User: The target is an XRE-family transcriptional regulator from Sphaerobacter, or possibly one domain of it: MGERGESYREAVGATIRGLRLTRGWSLRDLSQASGISVPYLSEIERGRKDPSGAVLAQLAEALDLSLGALLCEIGRAIDASYTPDGAMSARQELRAALEGLPEEDVAEVARFARYLRWRREQDSG

The starting binder is a nanobody, numbered sequentially along its chain: QVQLQESGGGLVQAGGSLRLSCAVSGITSNAHLAYWYRQAPGKQRELVAIILFSNMPFYADSAKGRFTISRDNTKNTVYLQMDNLKPEDTAVYYCNAYYKSENYWGQGTQVTVSS

A model of the two together, with the target as the first chain:
């Protein structure tokens, strides 16, 4: 859908802008470091252009990041902008909360989730 | 509509601490980049801290080791903890949110650090 493409482009743009600003860089500074023109960078940051993987790799290198690190930050930006009625935001928070937990603790969370699911089915029935 | 409201400023003696808050409405706090800026009298507004979507913080050199930016997604609030304050930190502090290609600014909160 075009709306999903717009959301993706906005997330990419916001991420590049944020990373540029953490270095205290103007668009000209990023242009000089990456070899990408100022007008094109401006369009990327505003979500008007969908940069290729090669362009993203150039940007990551200029920002002293692996491409994987850049893509992870973009992914978090995408997840942060997906908030249908708040329920998906809670799911995102749950995923983040589970990272780094020991398997025993994750299992406890899973047991509670199954209880809630069972309870909900009893109320429906 | 997106609105930002800073609070927590005031008068504090050098070496003291303040915690600034930025209440964000009209978006979830994790759906935007957040910044703290400051502007001293007669000076240009300068960046103090940034918090990325991953909650990774970045700081201006003047803030490193003394200031901490954070966010609480359950309260839609961004914080700036300021420790070991110096007279040079006296300024109006602004929060800024970058969301859907636009910047939104609060009205600012005054921080005054006396000798």
């Amino acid at each position: 859908m075009g709306e999903r493409g717009e959301s993706y482009r906005e997330a990419v743009g916001a991420t590049i802008r944020g990373l540029r600003l953490t270095r205290g860089w103007s668009l000209r500074d990023l242009s000089q470091a990456s070899g990408i023109s100022v007008p094109y960078l401006s369009e990327i940051e505003r979500g008007r252009k969908d940069p290729s993987g090669a362009v993203l790799a150039q940007l990551a290198e200029a920002l002293d990041l692996s491409l994987g690190a850049l893509l992870c930050e973009i992914g978090r930006a995408i997840d942060a902008s997906y908030t249908p009625d708040g329920a998906m935001s809670a799911r995102q928070e749950l995923r983040a909360a589970l990272e780094g937990l020991p398997e025993e603790d994750v299992a406890e969370v899973a047991r509670f989730a199954r209880y809630l699911r069972w309870r909900r089915e009893q109320d429906s029935g | 509509q997106v609105q930002l409201q800073e609070s927590g400023g005031g008068l504090v003696q050098a070496g003291g601490s303040l915690r600034l808050s930025c209440a964000v409405s009209g978006i979830t706090s994790n759906a935007h980049l957040a910044y703290w800026y400051r502007q001293a009298p007669g000076k240009q507004r300068e960046l103090v801290a940034i918090i990325l979507f991953s909650n990774m913080p970045f700081y201006a050199d003047s803030a490193k080791g003394r200031f901490t930016i954070s966010r609480d997604n359950t309260k839609n609030t961004v914080y700036l903890q300021m420790d070991n304050l110096k007279p040079e930190d006296t300024a109006v502090y602004y929060c800024n949110a970058y969301y859907k290609s636009e910047n939104y600014w609060g009205q600012g909160t005054q921080v005054t650090v006396s000798s």

Where is the site?

Model: It spans helical stretches of the target around E6–T22, E45–R46 and E73–S81, plus loop residues from T83 to M88. All structures and binding effects here are computed predictions, with no laboratory measurement behind them. The starting nanobody is the first working design, and it has no reliable placement on the target.

User: What does A31G+F53H+Y98L do?

Model: These binder residues sit in CDR1, CDR2 and CDR3 respectively, with no dependable contacts. Predicted binding is weaker. The variant is also unplaced, so contacts cannot explain why.

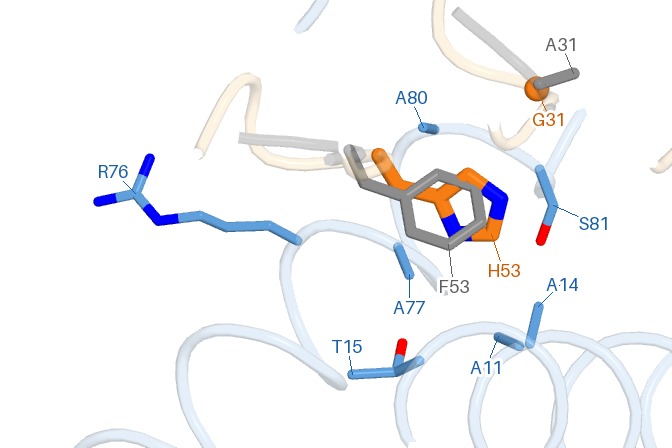
F53H and A31G near target A14, A77 and A80, with old side chains gray, new ones orange and target residues blue. The close-ups each come from a single predicted structure, whose polar contacts are dashed; only those that persist from model to model count as bonds in the text.

User: And F53M alone?

Model: The CDR2 phenylalanine has no established partner. With flexible methionine replacing its ring, predicted binding weakens. The placement remains uncertain, leaving no structural explanation.

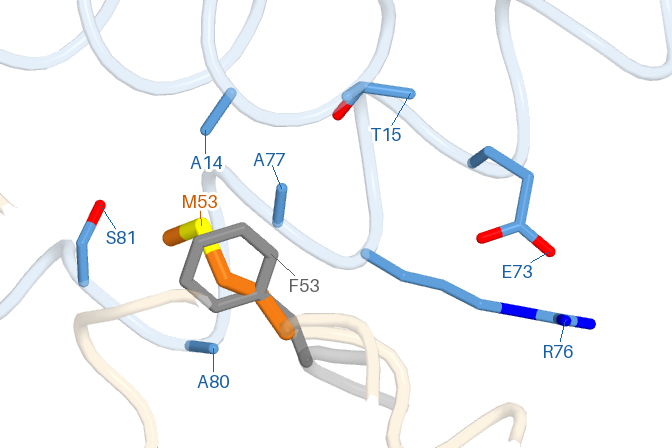
F53M near target A14, A77 and A80.

User: What about F58G+Y98W+K100R?

Model: F58 in CDR2 and Y98 and K100 in CDR3 have no settled contacts. Predicted binding is stronger, and this becomes the working design. A credible pose emerges: W98 lies against target A14, R17 and R46, R100 forms a salt bridge with target E10, and G58 grazes target T22. A broad indole suits arginine side chains, and a positive charge suits glutamate, though no substitution can be credited individually.

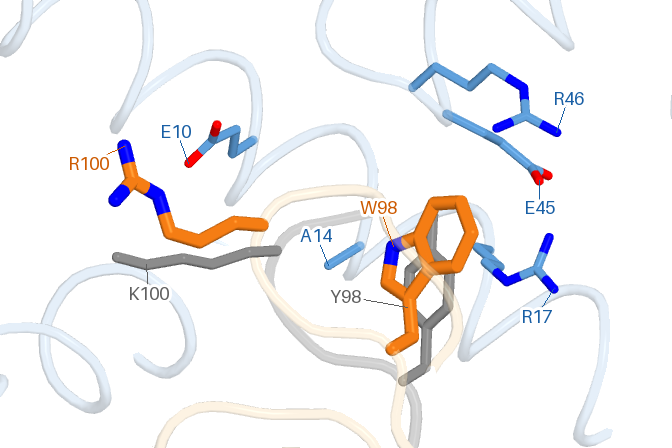
Y98W and K100R with target E10, A14, R17 and R46.

User: How does L52A fare?

Model: L52 in CDR2 rests against target G18 and T22. Alanine makes predicted binding much weaker, and the pose becomes unreliable. Glycine leaves an exposed patch of helix, which a methyl group is probably too small to cover.

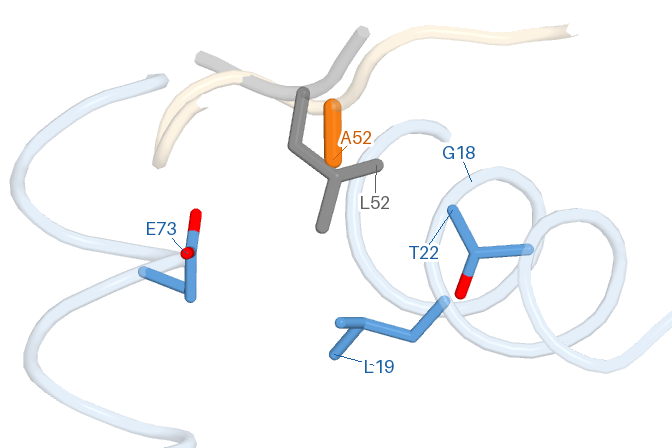
L52A beside target G18, L19 and T22.

User: And L52I+G58E?

Model: Binder L52 covers target G18 and T22, while G58 brushes T22. Predicted binding is far weaker, with no trustworthy placement. Isoleucine branches nearer the backbone than leucine, and glutamate adds bulk and charge, so either could disturb the fit.

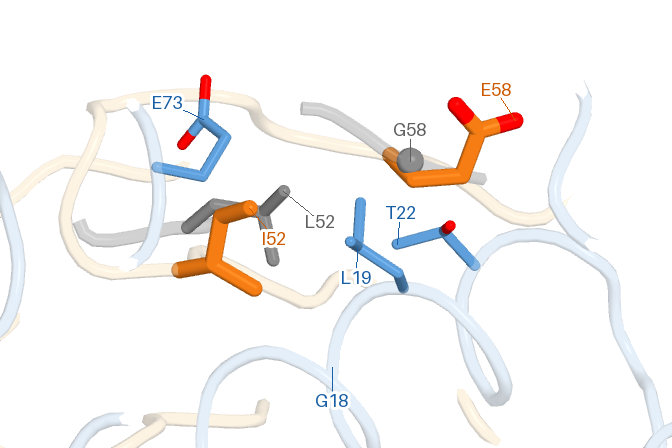
L52I and G58E near target G18, T22 and E73.

User: What happens with N30D+F53L?

Model: N30 in CDR1 lightly touches target A80 and M88, and binder F53 sits against target A14, A77 and A80. The pair leaves predicted binding much weaker and the pose in doubt. Leucine may fit the alanine patch poorly, or the new negative charge may be unwelcome.

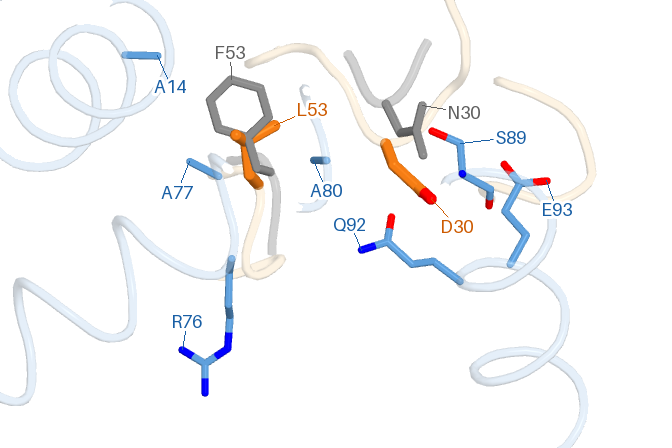
F53L and N30D near target A14, A77 and A80.

User: What of I50Y+S54Q+R100N?

Model: In CDR2, I50 contacts target G18, L21 and T22, while S54 hydrogen-bonds to target E73 and lies against R76. Binder R100 pairs with target E10. Predicted binding turns far weaker, and no clear pose survives. Crowding from the two larger residues and loss of the salt bridge are both plausible causes.

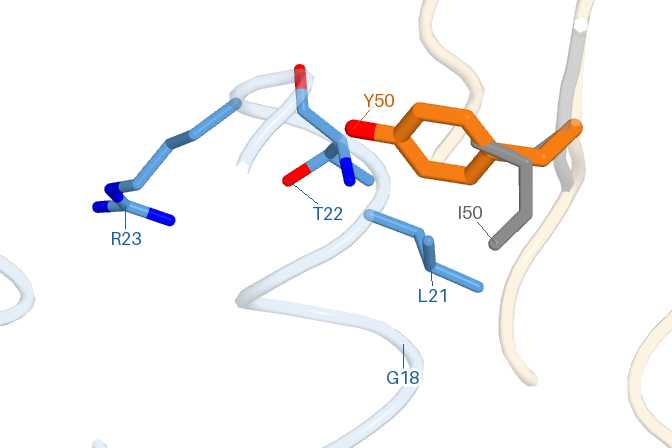
I50Y, laid onto the earlier design's pose, with target G18, L21 and T22.

User: How about S101G?

Model: S101 in CDR3 leans on target R46 and hydrogen-bonds to its backbone. Predicted binding is weaker, with an uncertain placement. Glycine removes the hydroxyl and loosens the loop, which may matter in this particular design.

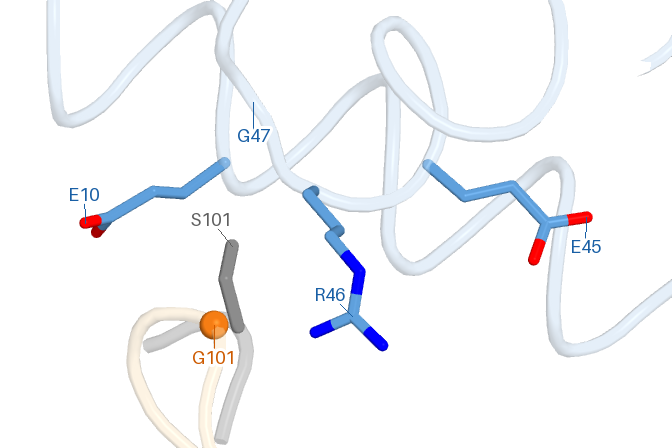
S101G, laid onto the earlier design's pose, near target E45 and R46.

User: And F53L+R100A+N103K?

Model: Binder F53 covers target A14, A77 and A80, R100 pairs with target E10, and N103 in CDR3 skims target R17. The result is much weaker predicted binding and no dependable pose. Alanine cannot form the salt bridge, and lysine may repel R17. F53L again comes with other substitutions, so its own effect is unknown.

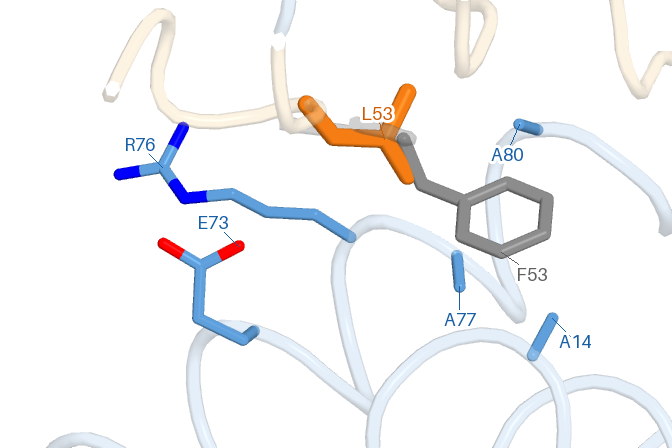
F53L with target A14, A77 and A80.

User: What does T28N+L52S give?

Model: T28 in CDR1 meets target G86, and binder L52 meets target G18 and T22. Predicted binding is far weaker, and the nanobody cannot be placed with confidence. Small, polar serine probably leaves the helix uncovered, as alanine seems to, though T28N may contribute.

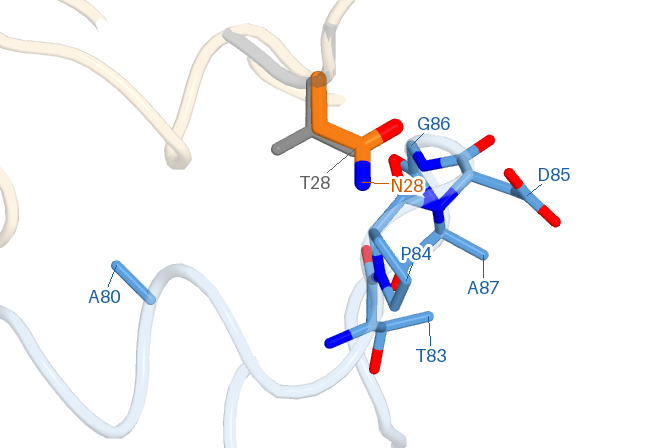
T28N, laid onto the earlier design's pose, near target T83, D85 and G86.

User: What about S101H?

Model: This replaces the serine bonded to the backbone of target R46. Predicted binding weakens, and the pose is unresolved. An imidazole ring may be too bulky so near that backbone.

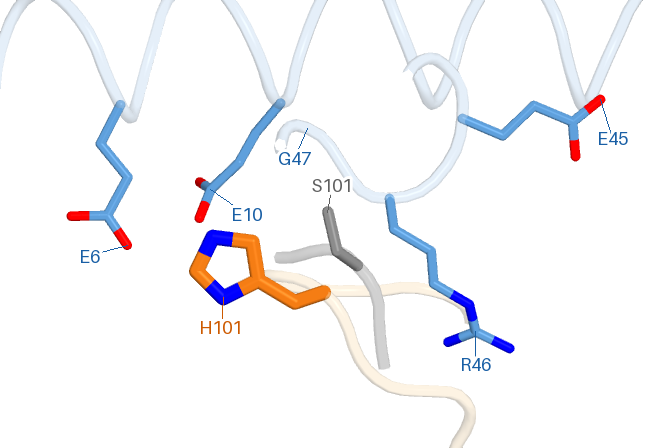
S101H, laid onto the earlier design's pose, near target E45, R46 and G47.

User: And Y35W?

Model: Y35 in CDR1 hydrogen-bonds to target R17 and rests against L21. Tryptophan gives weaker predicted binding, without a reliable pose. Its double ring may need more room than this spot offers.

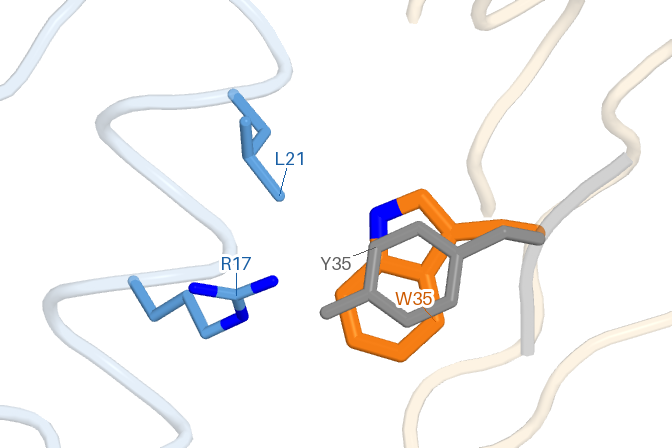
Y35W beside target R17 and L21.

User: How does L33H do?

Model: L33 in CDR1 lies against target A14. Predicted binding becomes much weaker, and the placement is no longer credible. Histidine likely brings polar atoms to a surface that cannot satisfy them.

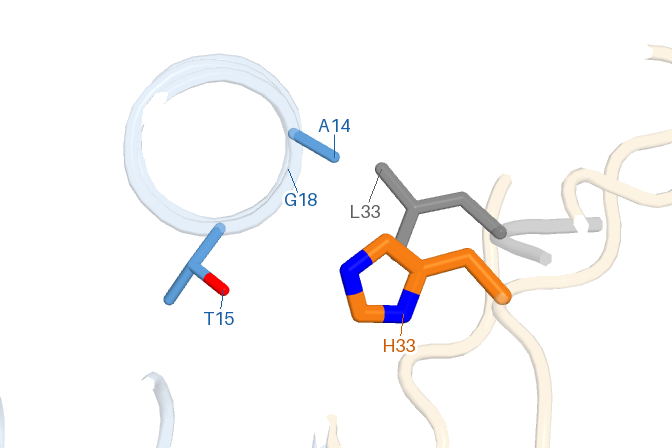
L33H with target A14, T15 and G18.

User: What happens with L52F+F53I?

Model: Binder L52 touches target G18 and T22, and F53 touches target A14, A77 and A80. Predicted binding is stronger, so both substitutions enter the working design. The pose shifts: F52 spreads over target T15, G18 and L19, while I53 meets A14 and A77. A flat ring plausibly suits the exposed helix at G18, but the two effects cannot be separated.

Elsewhere, binder N30 gains a hydrogen bond to the backbone of target A80, N55 reaches target M88, and M56 reaches target E73. Binder I50 lets go of target L21 and T22, and R100 loses its close packing with target E10.

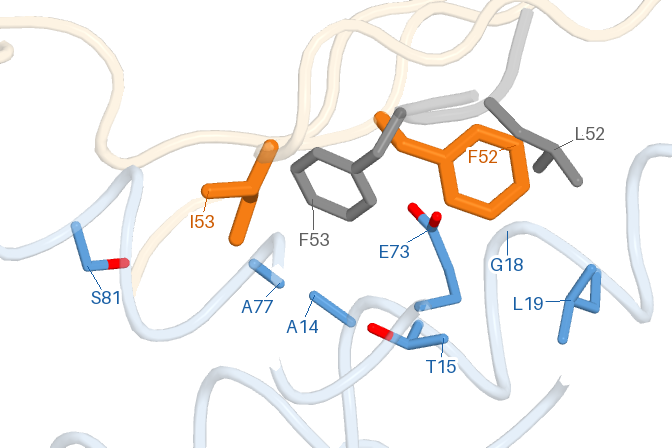
L52F and F53I with target A14, T15, G18, L19 and A77.

User: What about S101Y?

Model: Binder S101 still touches target R46 and bonds to its backbone. With tyrosine, predicted binding is far weaker and the pose indeterminate. As with histidine, a ring probably crowds this position.

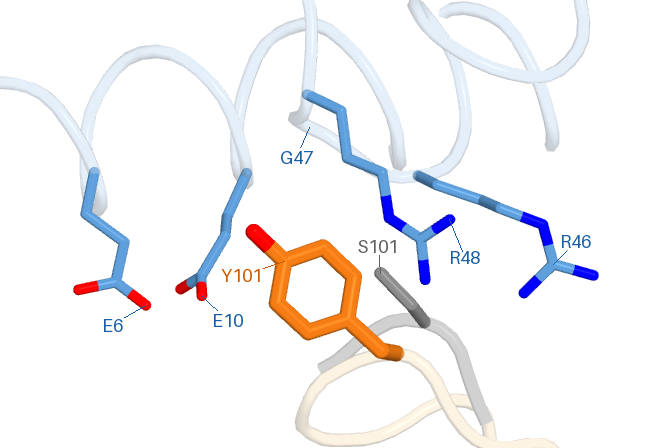
S101Y, laid onto the earlier design's pose, near target R46, G47 and R48.

User: And N30L+I50V?

Model: Binder N30 hydrogen-bonds to the backbone of target A80, and I50 sits against target G18. Predicted binding is weaker. L30 finds no lasting contact, V50 only grazes target G18 and T22, and framework L47 loses target L21. Both the missing hydrogen bond and the looser packing could contribute.

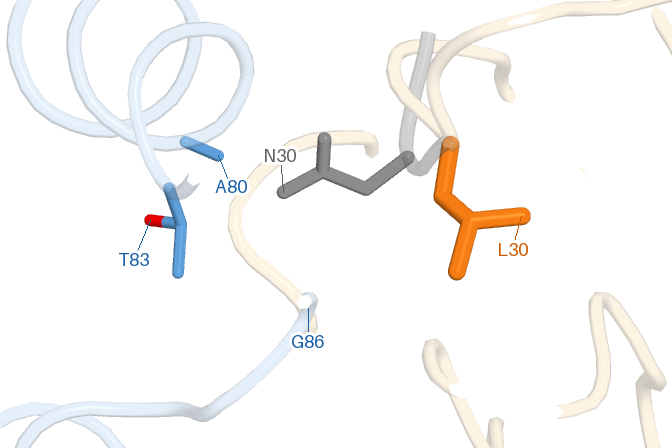
N30L near target A80, T83 and G86.

User: What does N55D+M56F do?

Model: In CDR2, N55 contacts target M88, and M56 contacts target E73 and E99. Much weaker predicted binding follows, with no convincing pose. Aspartate may be repelled by the nearby glutamates, or rigid phenylalanine may not fit where methionine can bend.

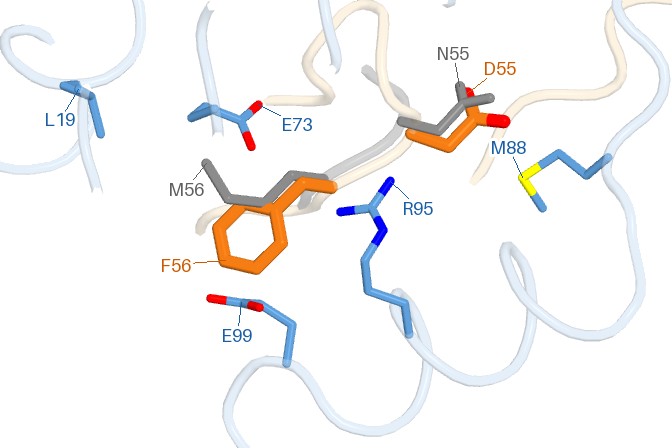
M56F and N55D, laid onto the earlier design's pose, near target E73, M88 and E99.

User: How about Y35H?

Model: Binder Y35 hydrogen-bonds to target R17 and touches L21. Predicted binding strengthens, and H35 joins the working design. It only brushes L21 and lacks the hydrogen bond. Binder I50 regains target L21, while P57 loses target E99. Given the tryptophan result, a smaller ring may let neighboring residues settle closer, and the bond to R17 appears dispensable.

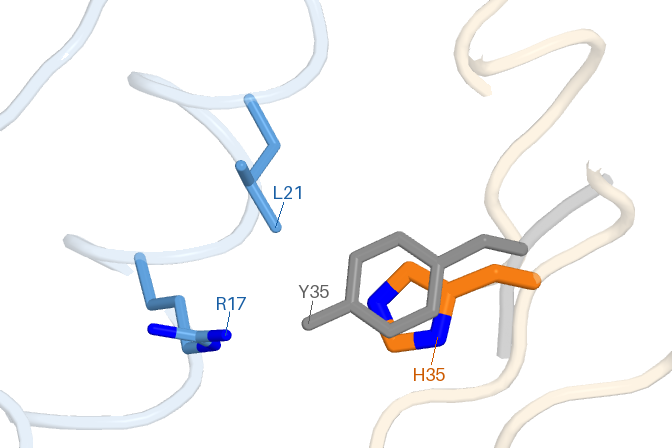
Y35H beside target R17 and L21.

User: And H32Y+S101G?

Model: H32 in CDR1 has no consistent target contact, while binder S101 touches target R46 and bonds to its backbone. Predicted binding is stronger, making this the working design. Y32 has no regular partner either, and G101 just grazes R46, but binder W98 now lies against target E45 and hydrogen-bonds to its backbone.

Glycine may give CDR3 room to adjust. However, S101G alone weakens predicted binding in an earlier design, so the gain may depend on Y32 or on the intervening substitutions.

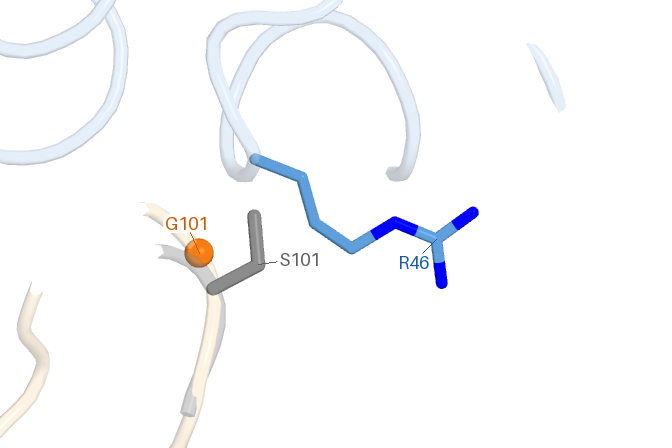
S101G next to target R46.

User: Which design comes out best overall?

Model: The current working design carries H32Y+Y35H+L52F+F53I+F58G+Y98W+K100R+S101G. Its predicted binding is far stronger than the start's, and its interface is modelled with confidence. Its sequence is: QVQLQESGGGLVQAGGSLRLSCAVSGITSNAYLAHWYRQAPGKQRELVAIIFISNMPGYADSAKGRFTISRDNTKNTVYLQMDNLKPEDTAVYYCNAWYRGENYWGQGTQVTVSS

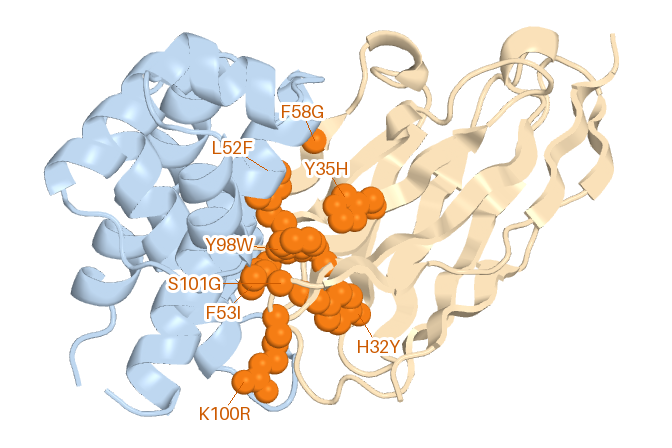
The whole final complex, with the target pale blue, the binder pale orange and side chains that differ from the start as orange spheres.

User: So what does this target want from a binder?

Model: The predictions favor hydrophobic coverage of the target helix from A14 to L21, supplied by binder L33, L47, I50, F52 and I53. Position 52 appears to need a large nonpolar side chain, with phenylalanine lying over target G18 and isoleucine beside it meeting target A14 and A77.

In CDR3, they favor tryptophan at 98 against target R17, E45 and R46, and arginine at 100, which forms salt bridges with target E6 and E10. Compact polar residues supply further hydrogen bonds, binder N30 to the backbone of target A80 and binder S54 to target E73. Binder N55, M56 and framework N73 complete the rim against target M88, E73 and G86 respectively. Several of these preferences rest on combined substitutions and are tentative.

The clearest things to avoid in the binder are alanine at 52, histidine at 33, tryptophan at 35 and rings at 101. Variants that add acidic residues at 30, 55 or 58, or remove R100, also have weaker predicted binding, though always alongside other substitutions.